# Mutating a minibinder against a phage ABA sandwich domain

The target is a phage ABA sandwich domain-containing protein from Gammaproteobacteria.

Target sequence: MTDRELLEKAAKAAGMQHMRWSGPLGMVRMLDPSRPESTGSIGDYWNPLEDDGDALRLLTALRLEIKFLEGFKQVVCRRDEDRENFAIHGIAGYGQGAGPEPTDENIRRAIVLAAAAMGGEV

Starting minibinder: GSLIGKIIPFKAKFRGKEVEARAVLANEKTVEVQVWINGEVLIVLYYKDGSMEYIEANPRKMKATREELDKVAESARKVAEKIFEEYEKQ

In silico complex, binder last:
């Protein structure tokens, strides 16, 4: 799944209206979707893969949890479906062996993967 | 050597087929398990102090029934129990 597909699905999961893919800056909110490409029709950019604030707001909006699996060296972002055994999740690995530590990028990616999974099937 | 951090591969059964799985003793109280389906980790299990928690990649992606997932979890629990037993012998 491409970053474009991930961000489109994540935006949908978050209920964000009028979002359009803008390229390297991620998604952008269209202020007036009836006036294509005119000056002033573009609002704020949104990229939770690259921006900590966008990622944290996405996590908060969807009530996601972060869990670190120290055995497998993975960041897992998840939302419980019930108490016992089922969750929607995104997993981002950060290495192998004793040395690697998780990074903010790993956390952002796990959040977006979980949000995208909530927004639709792959 | 120590079992902590050692990845132990095993075969789980999902829909009548063998699937790749891996377990690791993360510490003296915790076993983590991953099950690979179609080249992806789609089922993650976590056993701590006799408790089990599922972490799962979107059930619609796998289209699995609860009974199918429970069977995988039961076989993974048996592997986790053997890992705890082996650790306690040390």
């Amino acid at each position: 799944m491409t970053d474009r597909e991930l961000l489109e699905k994540a935006a949908k999961a978050a209920g964000m209206q009028h979002m359009r893919w803008s390229g390297p800056l991620g998604m952008v909110r269209m202020l007036d979707p009836s006036r294509p490409e005119s000056t002033g029709s573009i609002g704020d950019y949104w990229n939770p893969l690259e921006d900590d604030g966008d990622a944290l707001r996405l996590l908060t909006a969807l009530r996601l949890e972060i869990k670190f699996l120290e055995g497998f060296k993975q960041v897992v972002c998840r939302r419980d479906e019930d108490r016992e055994n089922f969750a929607i999740h995104g997993i981002a690995g950060y290495g192998q062996g004793a040395g690697p530590e998780p990074t903010d990028e790993n956390i952002r990616r796990a959040i977006v993967l979980a949000a995208a999974a909530m927004g639709g099937e792959v | 050597g120590s079992l902590i951090g050692k990845i132990i591969p095993f075969k789980a059964k999902f829909r009548g087929k063998e699937v790749e799985a891996r377990a690791v003793l993360a510490n003296e109280k915790t076993v983590e398990v991953q099950v690979w389906i179609n080249g992806e980790v789609l089922i993650v299990l976590y056993y701590k102090d006799g408790s089990m928690e599922y972490i799962e990649a979107n059930p619609r992606k796998m289209k699995a029934t609860r009974e199918e997932l429970d069977k995988v979890a039961e076989s993974a629990r048996k592997v986790a129990e053997k890992i705890f037993e082996e650790y306690e012998k040390q």

Every structure and effect on binding described here was computed, not measured.

1. E56A changed a binder strand residue whose backbone hydrogen-bonded to target H89. Set against the starting design, the variant's predicted binding was far superior, and it became the running best. The alanine only grazed target V76 and F86, so new contacts did not explain the gain. Shedding a long, charged side chain may have eased the fit.

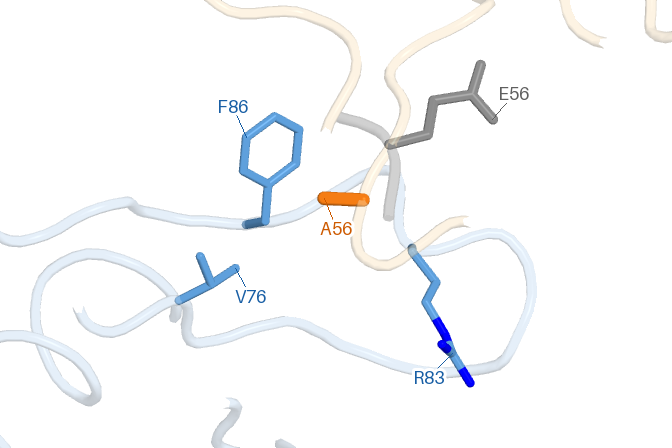
E56A near target V76, R83 and F86, with the old side chain gray, the new one orange and target residues blue. These views use one predicted model apiece and draw its polar contacts as dashes; only those that persist from model to model count as bonds in the text.

2. A26L, E53N and N58V came together. Binder A26 had brushed target E70 and G71, while the other two had no steady contact. Introducing them sharply lowered predicted affinity. L26 packed on target E70, but the binder shifted and its I55 left target V76. The bulkier leucine may have crowded the E70 loop, though it was not tested alone.

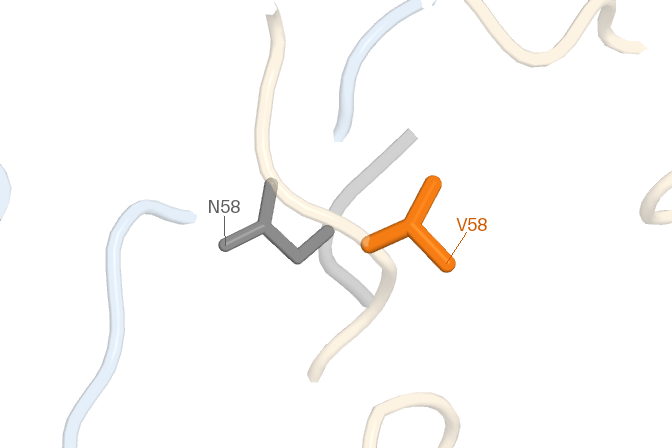
N58V, with no target residue close enough to draw.

3. V24L, A56V and R60N altered the binder's valine on target G71 and F72, its alanine near V76 and F86, and a loop arginine without steady contacts. Predicted affinity came out behind the running best. L24 kept its partners, V56 packed on target V76 and I88, and N60 reached M1, A117 and the L113 backbone. The pose shifted, perhaps trading a better fit for these contacts.

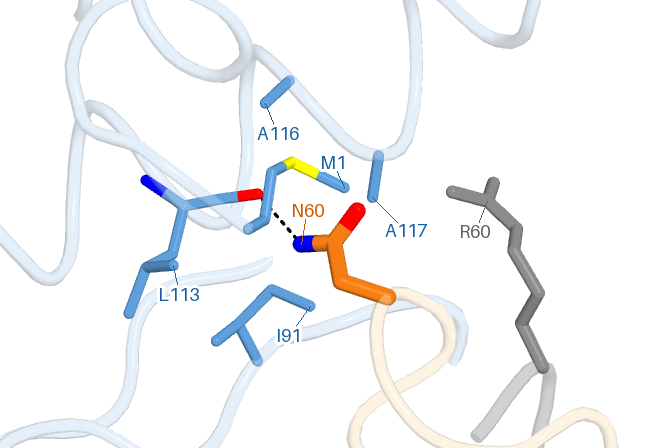
R60N with target M1, I91, L113, A116 and A117.

4. V44I, M52Y and N58S changed binder positions with little contact: only V44 had grazed the target, at L69. Predicted engagement was enhanced, and this variant became the running best. Of the new residues, only S58 touched the target, faintly, at H89. Elsewhere, binder R22 gained a hydrogen bond to the target's G95 backbone, N27 bonded to E70, and I43 packed on L69. The benefit was probably indirect, and no single mutation could be credited.

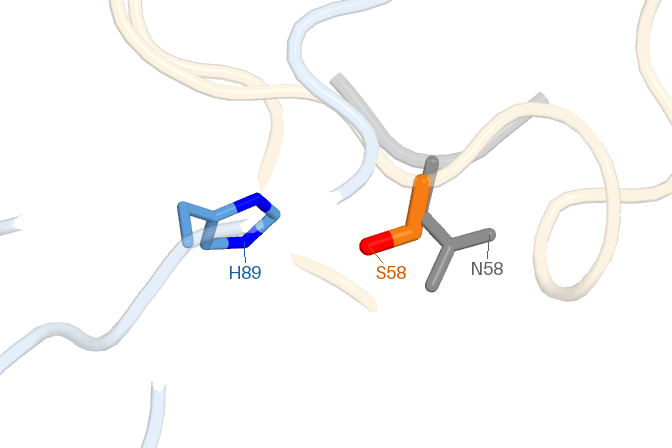
N58S beside target H89.

5. I7M, Y54N and A56F replaced the binder's isoleucine on target F72 and Q96, its tyrosine on F86, and its alanine on H89. The result was predicted to grip less firmly than the running best. M7 kept only F72, N54 lost contact, and F56 met target N85. The binder shifted, and its residues 54 and 55 lost their backbone hydrogen bonds to target R78, suggesting a disturbed strand edge.

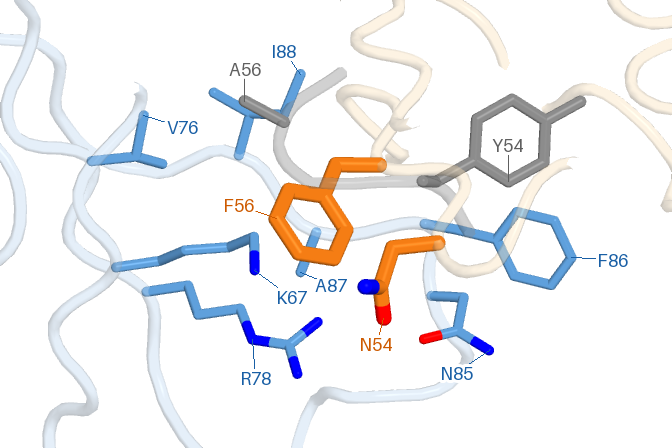
A56F and Y54N with target K67, V76, R78 and N85 through I88.

6. K82E reversed a charge on the binder's helix, at a position with no steady target contact. Predicted affinity roughly matched the running best, which stayed in place. The glutamate made no contact either, so the charge there probably mattered little.

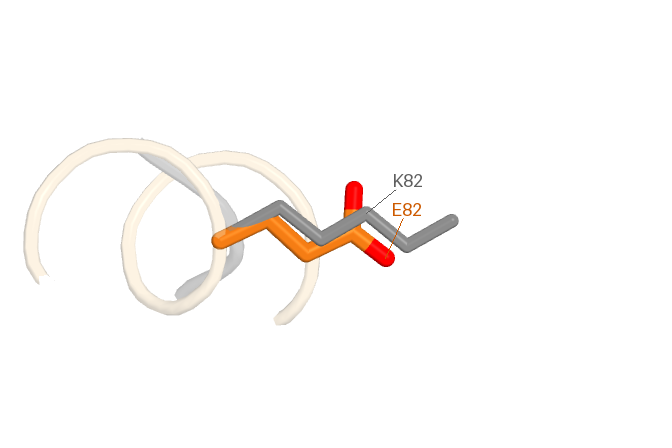
K82E, with no target residue within drawing range.

7. A26V, I43E and E53K changed binder residues that had packed on target E70, packed on L69 and I91, and formed a salt bridge with R78, respectively. Predicted binding was inferior to the running best. V26 barely reached the target, E43 traded greasy packing for a hydrogen bond to target Q74, and K53 sat near the positive R78. Repulsion there, or a charge beside nonpolar residues, could have contributed.

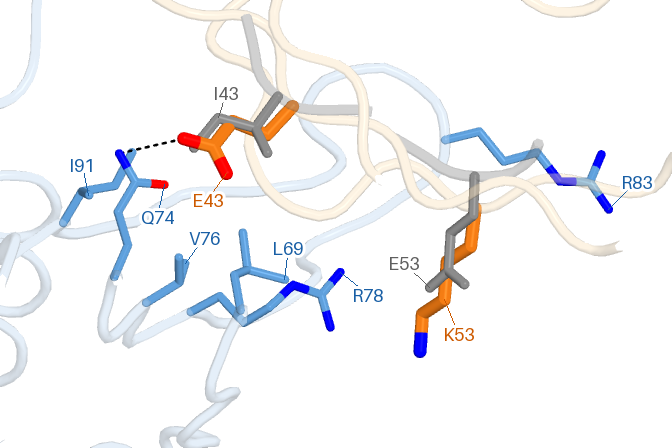
I43E and E53K with target L69, Q74, V76, R78, R83 and I91.

8. Y54E replaced the binder tyrosine that packed on target F86 and bonded through its backbone to R78. Introducing it lowered predicted affinity. The glutamate formed a salt bridge with target R83, but both old contacts vanished, as did binder R22's bond to G95. An exposed ion pair was apparently a poor substitute for aromatic packing and a backbone hydrogen bond.

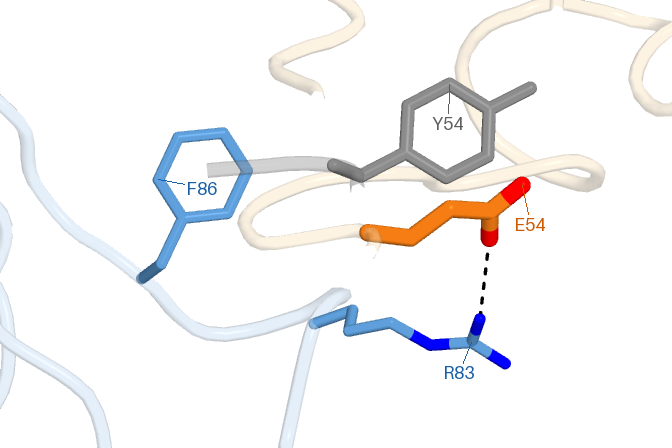
Y54E with target R83 and F86.

9. K29N changed a binder loop residue with no steady target contact. Predicted affinity came out about even, and the running best was retained. The asparagine also stayed clear of the target, which probably explained the tolerance.

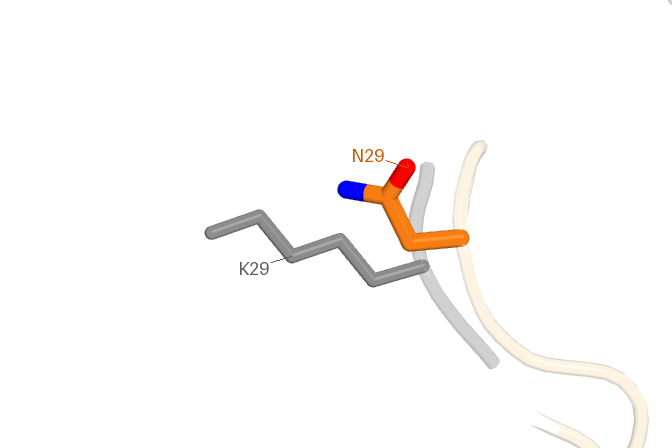
K29N, with no target residue near enough to show.

10. A23V, I43M and Y54H altered the binder's alanine grazing target F72, its isoleucine on L69 and I91, and its tyrosine at R78 and F86. Predicted engagement was severely impaired. The binder adopted a different pose, in which none of the three held a steady contact. Losing the tyrosine may have contributed, given its effect alone, but the mutations could not be separated.

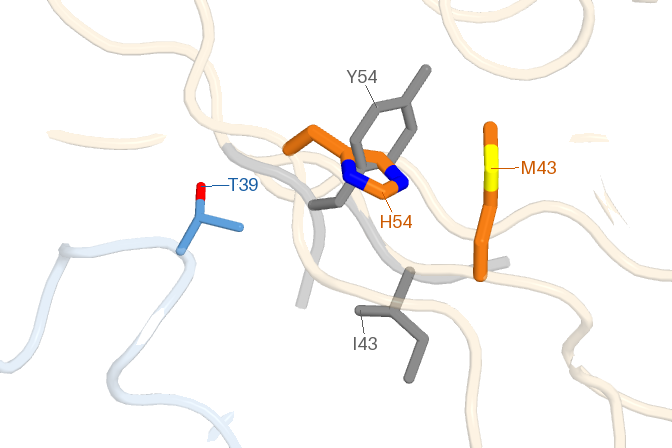
Y54H and I43M with target T39.

11. I43T put a smaller, polar residue where the binder had packed on target L69 and I91. The variant was predicted to grip about as firmly as the running best and was not carried forward. Threonine, branched like isoleucine, still packed on L69. The I91 contact and binder E53's salt bridge with target R78 both disappeared, suggesting neither was essential.

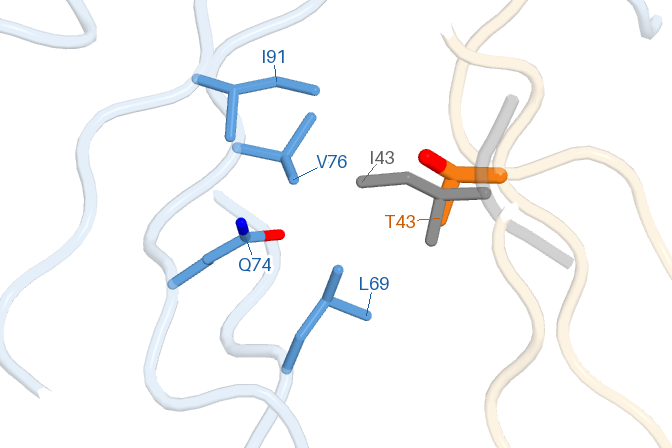
I43T with target L69, Q74, V76 and I91.

12. R22L, A26L and L45F came together. Binder R22 had packed on target F72 and bonded to the G95 backbone, A26 had rested on E70, and L45 had brushed K67 and L69. Predicted affinity fell far below the running best. L22 kept F72, but its side chain could not hydrogen-bond. L26 barely reached the target, F45 lost contact, and binder N27 let go of E70. Losing polar anchors on both target loops plausibly hurt.

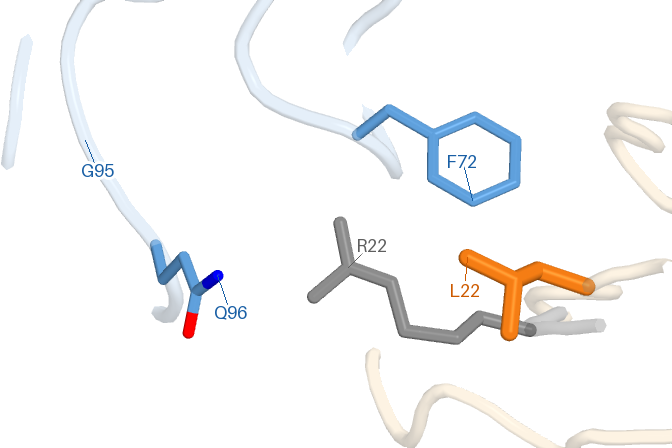
R22L with target F72, G95 and Q96.

13. I43V trimmed the binder isoleucine lying on target L69 and I91. Predicted binding was essentially indistinguishable from the running best, which was kept. Valine made no steady contact, and binder E53's salt bridge lapsed again, while binder Y46 picked up target K67. Packing from position 43 seemed dispensable, at least with a small, uncharged replacement.

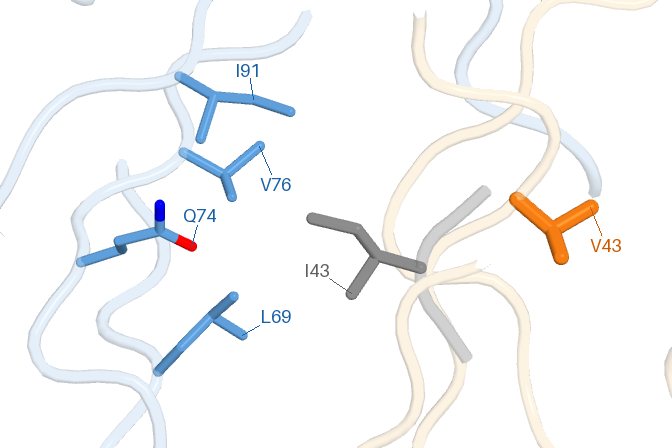
I43V with target L69, Q74, V76 and I91.

14. E32N, I55V and R66I were combined. Binder E32 had packed on target L69 and F72 and hydrogen-bonded to the backbone of E70, G71 and F72. I55 had packed on K67 and V76 and bonded to R78, and R66 had grazed E84. Introducing the three greatly lowered predicted affinity. V55 kept its contacts and I66 had none, while N32 retained only the G71 bond and F72 packing. A shorter, neutral amide probably could not hold the loop's backbone NH groups as the carboxylate had.

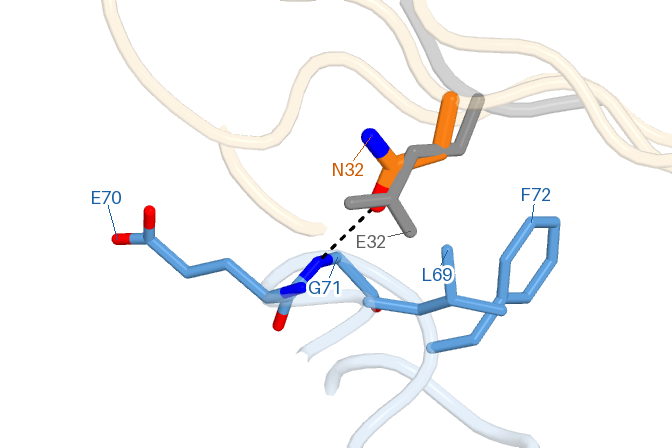
E32N with target L69, E70, G71 and F72.

15. V33L, I43K and I55H changed the binder's valine grazing target F72 and its isoleucines on L69 and I91 and on K67 and V76. Predicted affinity came out far behind the running best. L33 still only grazed F72. K43 and H55 hydrogen-bonded to target Q74 and R78, respectively, and both packed on I88, but binder R22, N27 and Q34 lost their hydrogen bonds. Polar side chains likely suited this largely nonpolar patch poorly.

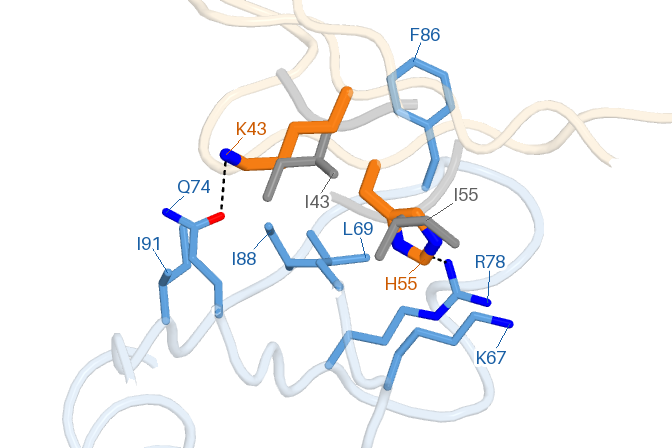
I55H and I43K with target K67, L69, Q74, R78, F86, I88 and I91.

16. A23M enlarged a binder strand residue that barely reached target F72. Predicted engagement was badly impaired. Methionine touched F72 no better, while binder R22 lost its bond to G95 and I43 left L69. Direct contacts explained little. Because neighboring strand residues point opposite ways, position 23 may face the binder's core, where extra bulk could distort the sheet.

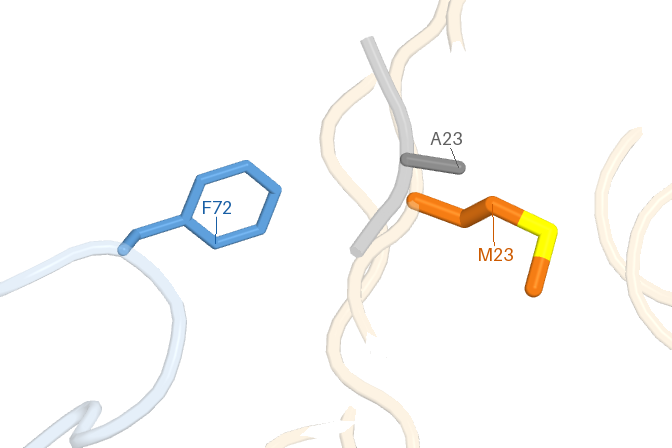
A23M beside target F72.

17. V24I, E32D and P59A altered the binder's valine on target G71 and F72, its glutamate holding that loop's backbone, and a proline brushing N85 and A87. The result was predicted to grip far less firmly than the running best. I24 added target G97, D32 kept the glutamate's contacts, and A59 packed on F86. Yet the pose shifted, and binder I7 left F72. The shorter aspartate may have pulled the binder out of position, though no mutation was isolated.

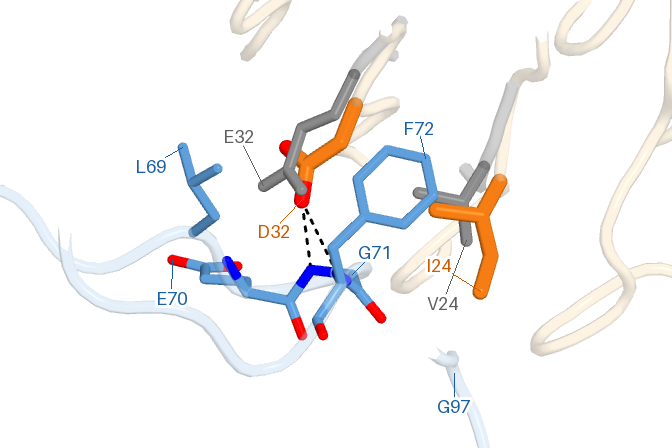
E32D and V24I with target L69 through F72 and G97.

The best design overall was variant 4, carrying E56A, V44I, M52Y and N58S. It was predicted to bind far better than the start, with a confidently modelled interface.

Final sequence: GSLIGKIIPFKAKFRGKEVEARAVLANEKTVEVQVWINGEVLIILYYKDGSYEYIAASPRKMKATREELDKVAESARKVAEKIFEEYEKQ

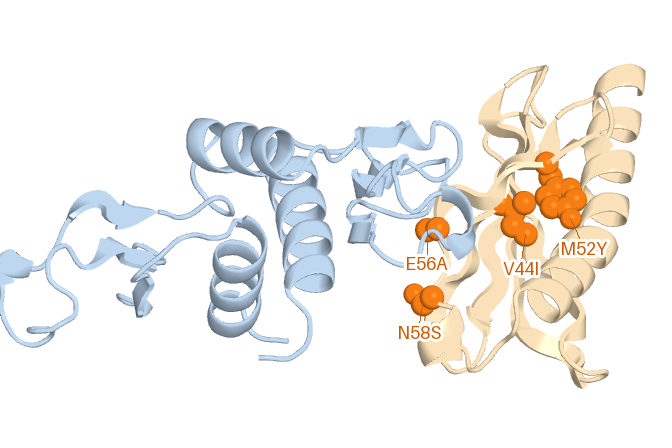
The final complex, with the target pale blue, the binder pale orange and side chains that differ from the start as orange spheres.

The predictions favor a binder that holds two parts of this target. At the target's E70 to F72 loop, they favor glutamate at binder position 32 to accept backbone hydrogen bonds, with I7, R22, V24 and Q34 packed around target F72. Binder R22, N27 and Q34 add hydrogen bonds to target G95, E70 and Q74.

Along the binder's edge strand, they favor tyrosine at 54 against target F86, a nonpolar residue at 55 against K67 and V76, and a small alanine at 56 by H89. Backbone hydrogen bonds run from binder 54 and 55 to target R78, and from binder A57 to A87 and H89.

Binder position 43 tolerated threonine or valine, and the substitutions at 29 and 82 made little difference. The clearest things to avoid are bulk at 23 and glutamate at 54. On weaker evidence from combined mutations, the predictions also disfavor larger residues at 24, 26 and 56, a shorter one at 32, a charge at 43, and lysine at 53 beside target R78.